Designing a minibinder against the ribonuclease VapC

The binder covered a largely helical surface of the bacterial ribonuclease VapC, together with a short loop and the proline-rich tail near its C terminus. The surface mixed nonpolar side chains with polar and charged ones. All structures and binding outcomes here were computed, and none came from an experiment.

Target sequence: MWLLDTMVISEMRRQAPDTQVVSWLSSAPENSLYLSVVTISEIQRGIVRQRDKDSLFAERLRHWLDTLLKNYADRILPVTPEIACRWGELSAAAGHDGGDVIIAATALQHGLTVVTRNERHYKPFQVAILNPYKHRLPQQIPPGLKE

Starting binder, 90 residues: NKYNEKQLKENKRFFKVVERKGKELKEAGDKKGLIKIYKDALEYTAYKIRAYKVLLRMGMPEERPAYKKIIRQLQRGYKKVAKKLKEAKQ

Predicted starting complex, target first:
């Protein structure tokens, strides 16, 4: 069971998404993928900031966020009191407070593996980590079929 | 977008290579090599179909028509190669 960090889910809205990340996502059951409410907040903040730069792109990002909210309706994990307690413990130990601390607390409470590019951000929290940018699945043209 | 157009062209080239190498192996009487090349082509094509289905679900909604077009192209190619594999096993 997997908790996607914000960078990993945002890879999917890029024009040319990373093929290793897409490959890994294609191998995971859809119902095994979770998001934190923190990820929703981070995406919305990015949309608001984008409105001042390119309002048409911001509208496309809003449409993308709406589809995520619909498709993940029951797999967007809230910050419960239990998660908030873990969050406080991790923040105190790490000496900082950010979205990664909350995501780590969420993953620990639910027994989830954090799917992230930023392994260094999560190592101090002793949470299970998977970096899909290093995942190697068959996505290359077979050698016998190369020109 | 240009990335998706490039993918359609690359897929077209891939299936042309499958056809050419299949003809070469069939004419050489290399039944084991023929079966292997078609199995490899099907595995790779199935992987690409799964990848574009992920993008269809999780990507920008405005890109959905392009992803559907790529999936249809890959599915048509898959069917043709699957038929060739079945024939090669006879």
């Amino acid at each position: 069971m997997w908790l996607l960090d914000t960078m990993v889910i945002s890879e999917m809205r890029r024009q040319a998404p990373d093929t290793q990340v897409v490959s890994w996502l294609s191998s995971a059951p859809e119902n095994s993928l979770y998001l934190s409410v923190v990820t929703i907040s981070e995406i919305q903040r990015g949309i608001v900031r984008q409105r001042d730069k390119d309002s048409l792109f911001a509208e496309r990002l809003r449409h993308w966020l709406d589809t995520l909210l619909k498709n993940y309706a029951d797999r967007i994990l809230p910050v419960t009191p239990e998660i908030a307690c873990r969050w406080g413990e991790l923040s105190a130990a790490a000496g900082h407070d950010g979205g990664d601390v909350i995501i780590a607390a969420t993953a620990l409470q639910h027994g989830l593996t954090v799917v992230t590019r930023n392994e260094r951000h999560y190592k101090p929290f002793q949470v299970a980590i998977l970096n899909p940018y290093k995942h190697r699945l068959p996505q290359q043209i077979p050698p016998g079929l190369k020109e | 977008n240009k990335y998706n157009e490039k993918q359609l062209k690359e897929n077209k080239r891939f299936f042309k290579v499958v056809e050419r190498k299949g003809k070469e192996l069939k004419e050489a009487g290399d039944k084991k090599g023929l079966i292997k090349i078609y199995k490899d082509a099907l595995e790779y094509t199935a992987y690409k179909i799964r990848a574009y289905k992920v993008l269809l679900r999780m990507g920008m909604p405005e890109e959905r028509p392009a992803y559907k077009k790529i999936i249809r192209q890959l599915q048509r190619g898959y069917k043709k190669v699957a038929k060739k594999l079945k024939e090669a096993k006879q």

The binder's second helix ran from the target's tail (Gln139 to Pro142) past target Val22, Ser23 and Ser26 to Glu30. The following loop and the start of the third helix met the region around target Trp64. Each mutant was built on the running best, initially the starting binder, and all substitutions refer to the binder.

1. The binder bearing A51L was predicted to stick to the target better than the running best. Ala51, in the second helix, had only grazed target Val22 and Ser26. Leucine rested against Val22 and Ser23, and binder Val54 also gained contact with Val22. The longer nonpolar side chain probably filled space that a methyl group left empty. A51L was carried forward.

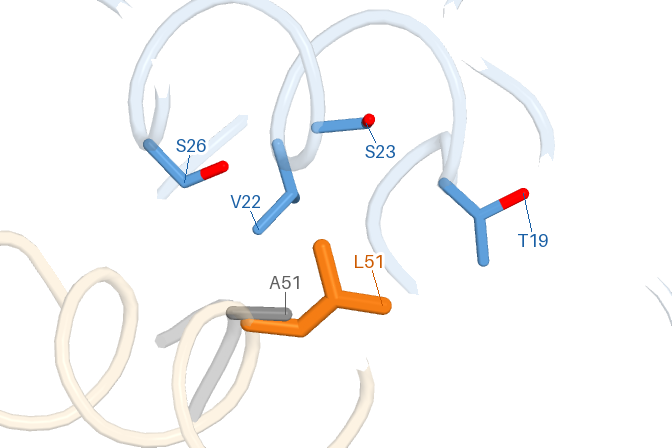
A51L beside target Thr19, Val22, Ser23 and Ser26, with the old side chain in gray, the new one in orange and target residues in blue. In every panel, a dashed line is a polar contact in that particular model; the text goes by what most predictions agree on, which may be fewer bonds.

2. Swapped into the running best, Y3E and K39E left predicted binding about the same. Near the binder's N terminus, Tyr3 had touched target Gln15 and Ala16, whereas glutamate kept only Ala16. Position 39 made no lasting contact as either residue, which may explain why reversing its charge was tolerated. Neither substitution was kept.

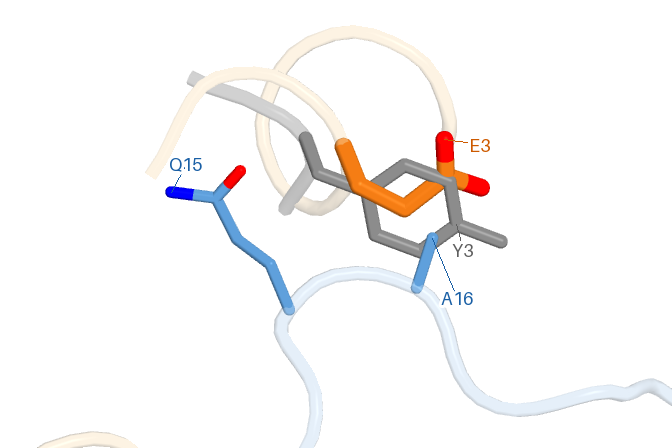
Y3E with target Gln15 and Ala16.

3. In terms of binding the target, A41L with L51F presumably put the binder on par with the running best. Leu41, in the second helix, reached target Leu145, which alanine had only brushed. Phe51 retained target Val22 but exchanged Ser23 for Thr19, while binder Phe14 lost target Ile141. Gains and losses may have cancelled, and the running best stood.

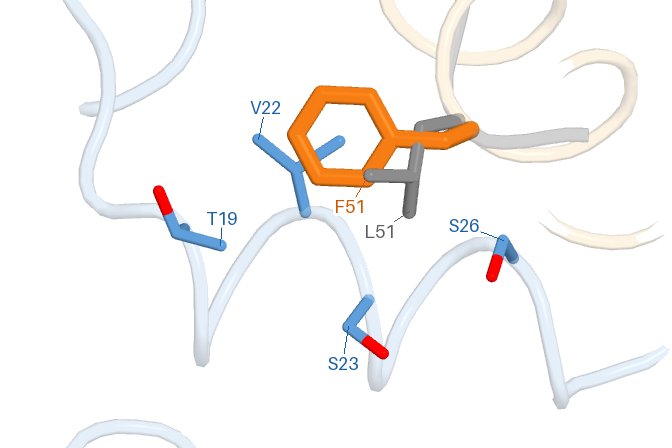
L51F with target Thr19, Val22, Ser23 and Ser26.

4. The binder bearing A41S and L51Y was expected to stick about as well as the running best. Ser41, like alanine, scarcely reached target Leu145. Tyr51 lay against target Thr19 and Val22, as phenylalanine had, again giving up Ser23. A ring seemed to fit here without offering a clear advantage, and the pair was dropped.

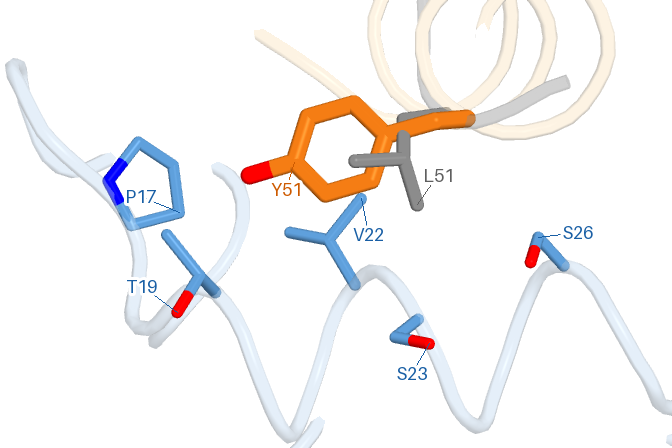
L51Y with target Pro17, Thr19, Val22, Ser23 and Ser26.

5. Introduced into the running best, E43Q did not appreciably alter computed binding. Both glutamate and glutamine at this second-helix position only skimmed target Gln139, so the charge probably mattered little. Glu43 stayed.

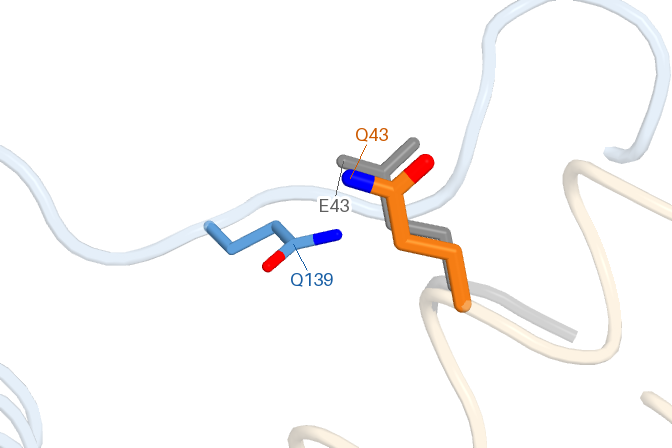
E43Q with target Gln139.

6. For binding the target, V54F with R57K was predicted to make the binder inferior to the running best. Late in the second helix, Val54 had nestled against target Val22, Leu25 and Ser26. Phenylalanine reached Met12 but lost Val22, and binder Leu51 and Met58 lost target Ser23 and Leu25, respectively. Lys57 kept the salt bridge to target Glu30 but not arginine's close packing against it. Either substitution could have been responsible, and both were discarded.

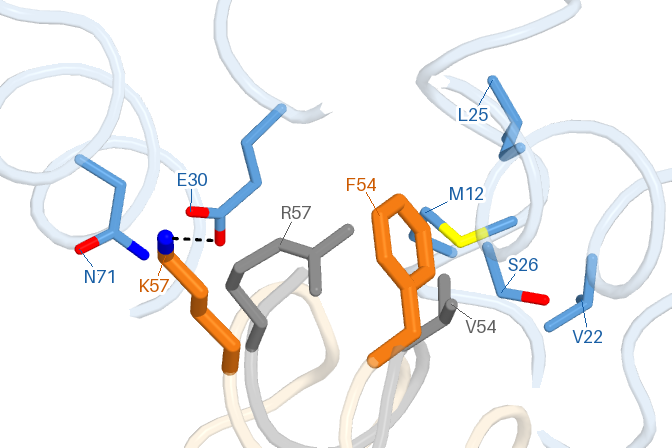
V54F and R57K with target Met12, Val22, Leu25, Ser26, Glu30 and Asn71.

7. The binder bearing D40F and Y44H was modelled as sticking better than the running best. Both positions lay in the second helix, facing the target's tail. Asp40 had touched only Pro142, but phenylalanine spread along the stretch from Gln139 to Pro143. Tyr44 had covered Gln139 to Pro142, whereas the smaller histidine met only Gln140. Aromatic rings pair well with proline, so Phe40 plausibly took over the tail while His44 made room, although their contributions were not separated. Both were carried forward.

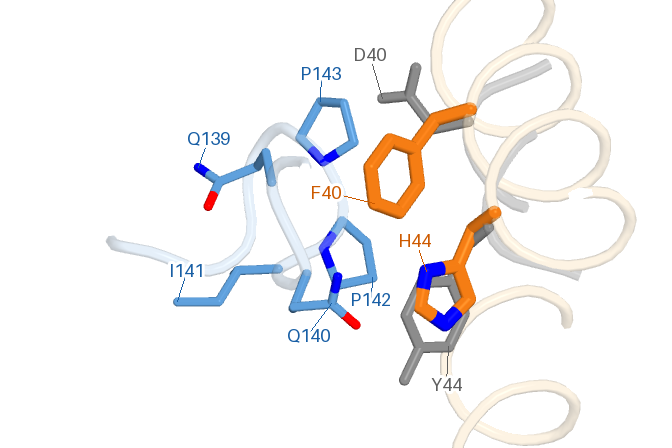
D40F and Y44H with target Gln139 through Pro143.

8. Swapped into the running best, R57E impaired predicted binding. Arg57 had formed a salt bridge with target Glu30, and glutamate instead placed a negative charge beside another. Repulsion and the lost ion pair were the likely costs, despite a backbone hydrogen bond to target Asn71. Arg57 was retained.

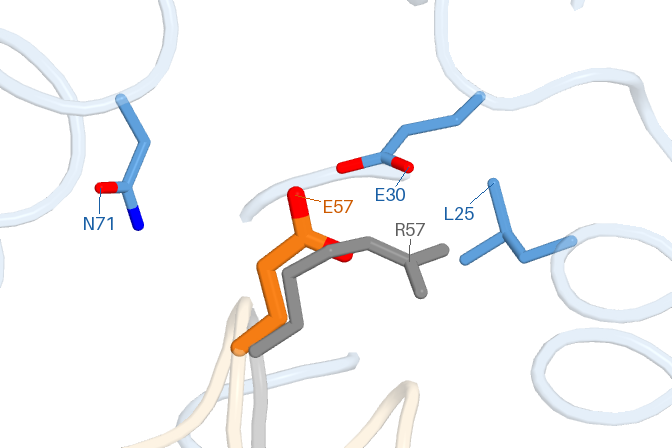
R57E with target Leu25, Glu30 and Asn71.

9. In terms of binding, Y3E with Y47K presumably made the binder far inferior to the running best. Glu3 again held target Ala16 without Gln15. Tyr47, midway along the second helix, had hydrogen-bonded to target Ser23 and leaned on Ser23 and Pro138. Lysine made no persistent contact, and binder His44 lost target Gln140. Since Y3E had been tolerated in mutant 2, the missing ring at 47 was the likelier cause, though it was not tested alone. The pair was rejected.

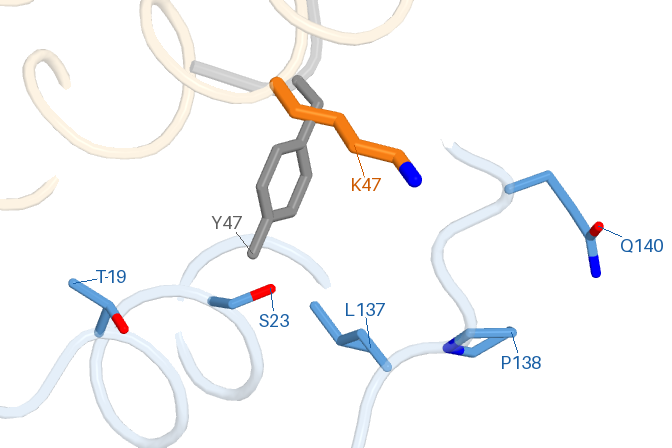
Y47K with target Thr19, Ser23, Leu137, Pro138 and Gln140.

10. The binder bearing F40Q and H44Y was predicted to stick less well than the running best. Gln40 touched only target Pro142, as aspartate once had. The restored Tyr44 again spanned target Gln139 to Pro142, but binder Tyr47 lost target Pro138. This largely recreated the earlier arrangement, suggesting that the tail was better served by Phe40 with His44, which both remained.

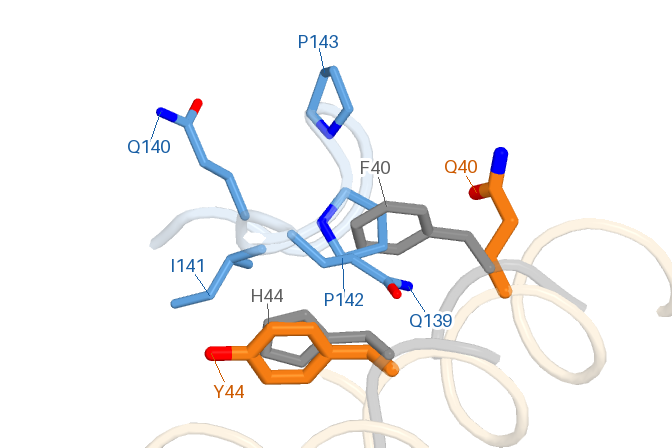
F40Q and H44Y with target Gln139 through Pro143.

11. Placed in the running best, K2H and L51W greatly impaired computed binding. Lys2 had been at the very edge of target Gln15, and histidine had no stable partner. Trp51 met target Thr19 and Val22 instead of Val22 and Ser23, and binder Glu62 lost its hydrogen bond to target His63. Tryptophan may have been too bulky, but its contacts resembled those of the smaller rings and did not explain so large a drop. Neither substitution was adopted.

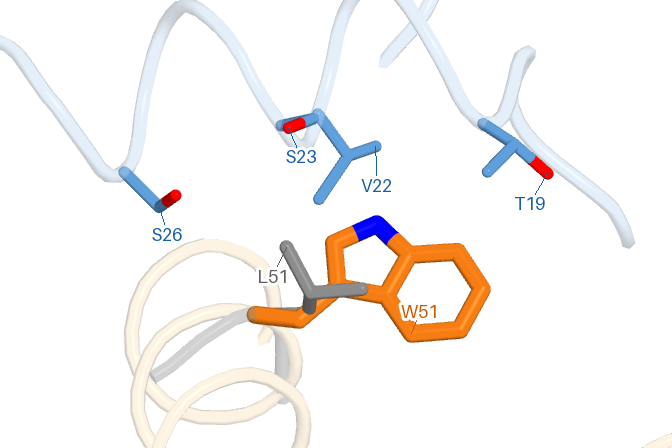
L51W with target Thr19, Val22, Ser23 and Ser26.

12. As a binder of the target, the R57W mutant was expected to be inferior to the running best. Tryptophan lay against target Glu30 and Asn71, with a backbone hydrogen bond to the latter, but could not form arginine's salt bridge. Nonpolar bulk apparently did not compensate for the charge, and Arg57 stayed.

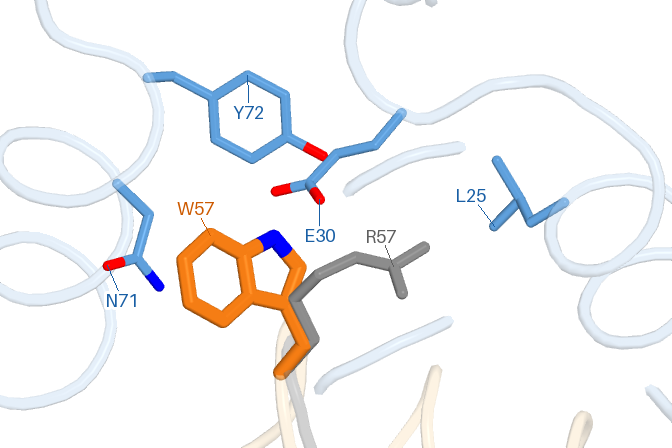
R57W with target Leu25, Glu30, Asn71 and Tyr72.

13. The binder bearing G59A and P61K was predicted to stick far worse than the running best. In the loop after the second helix, position 59 remained only marginally in touch with target Met12 and Trp64. Pro61, opening the third helix, had sat against target His63 and Trp64, and lysine held neither. Binder Val54 and Met58 also lost target Val22 and Leu25, respectively. Glycine permits unusual backbone angles and proline restricts them, so either substitution might have disturbed the turn. Both were discarded.

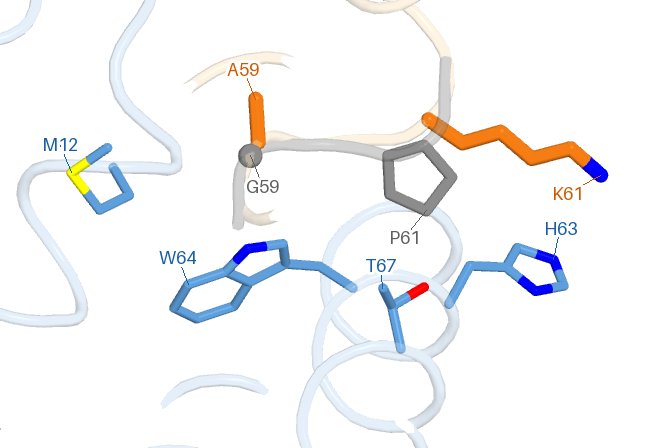
G59A and P61K with target Met12, His63, Trp64 and Thr67.

14. Swapped into the running best, Y3V and Y47W boosted predicted binding. Val3 preserved tyrosine's contacts with target Gln15 and Ala16. Trp47 kept target Ser23 and Pro138, including a hydrogen bond to the serine, and added Thr19 and Gln140. Its broader ring plausibly bridged the target's helix and tail more fully, though Val3 may also have contributed. Both were carried forward.

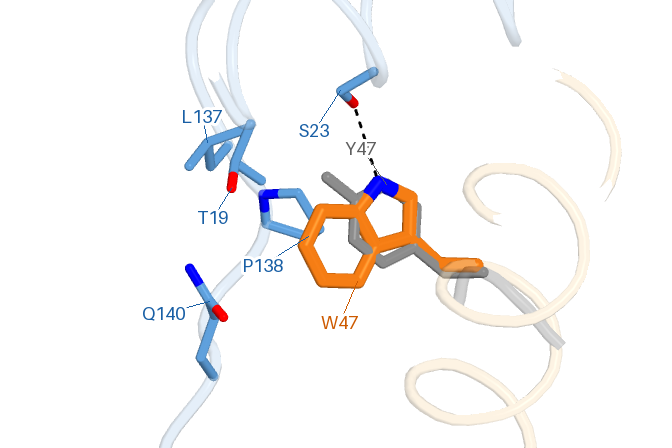
Y47W with target Thr19, Ser23, Leu137, Pro138 and Gln140.

15. In terms of binding, H44Q with R57L presumably made the binder inferior to the running best. Gln44 traded histidine's contact with target Gln140 for a hydrogen bond to the backbone of Gln139. Leu57 still touched target Glu30, but the salt bridge and the backbone hydrogen bond to target Asn71 were gone. The result agreed with the other replacements of Arg57, although H44Q could have shared the cost. Neither was kept.

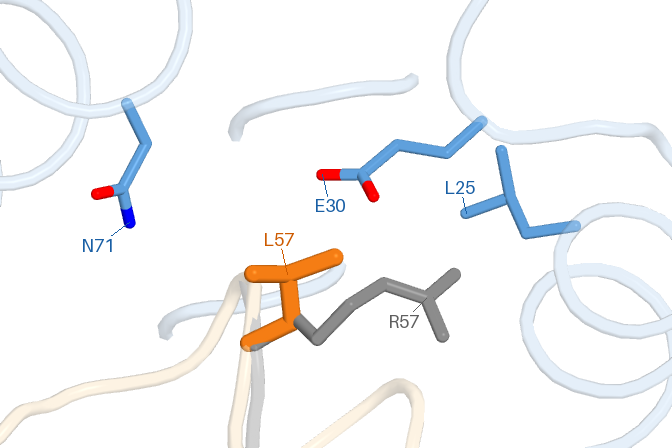
R57L with target Leu25, Glu30 and Asn71.

16. The binder bearing F40Y and L51F was modelled as sticking worse than the running best. Tyr40 retained only target Pro142 from the stretch that phenylalanine had covered, and Phe51 again exchanged target Ser23 for Thr19. L51F had been tolerated in mutant 3, so the added hydroxyl at 40 may have fitted poorly, but the backgrounds differed and the cause remained uncertain. The pair was dropped.

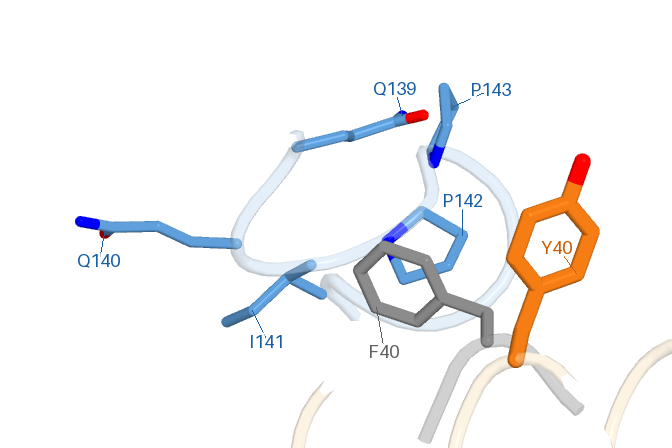
F40Y with target Gln139 through Pro143.

The best design overall was mutant 14, which carried Y3V, D40F, Y44H, Y47W and A51L. It was predicted to bind far better than the starting binder, with a confidently modelled interface.

Final binder: NKVNEKQLKENKRFFKVVERKGKELKEAGDKKGLIKIYKFALEHTAWKIRLYKVLLRMGMPEERPAYKKIIRQLQRGYKKVAKKLKEAKQ

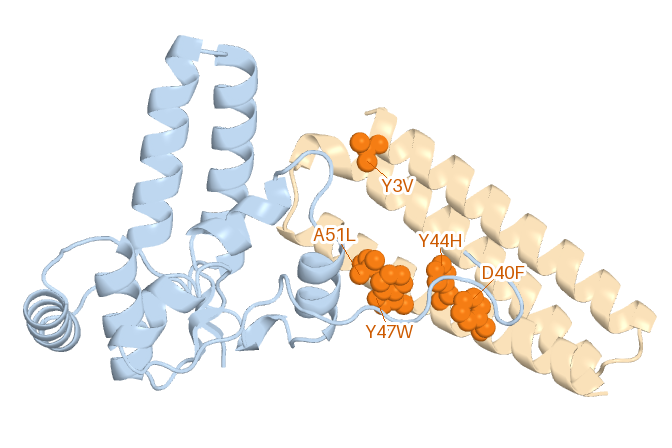
The final complex, with the target in pale blue, the binder in pale orange and side chains that differ from the start as orange spheres.

The predictions favored a largely nonpolar face on the binder's second helix. This meant phenylalanine at 40, paired with histidine at 44, along the target's tail; an aromatic hydrogen-bond donor at 47, best tryptophan, between target Ser23 and Pro138; and leucine at 51 against target Val22 and Ser23. They also favored arginine at 57 opposite target Glu30, and keeping binder Val54, Gly59 and Pro61. Binder Leu55, Met58 and Met60 supplied further nonpolar contact but were never varied, while positions 3, 39, 41 and 43 appeared more permissive.

The predictions argued against an acidic or uncharged residue at 57. With less certainty, because the substitutions came in pairs, they also disfavored glutamine or tyrosine at 40, lysine at 47, tryptophan at 51, phenylalanine at 54 and changes to the turn facing target Trp64.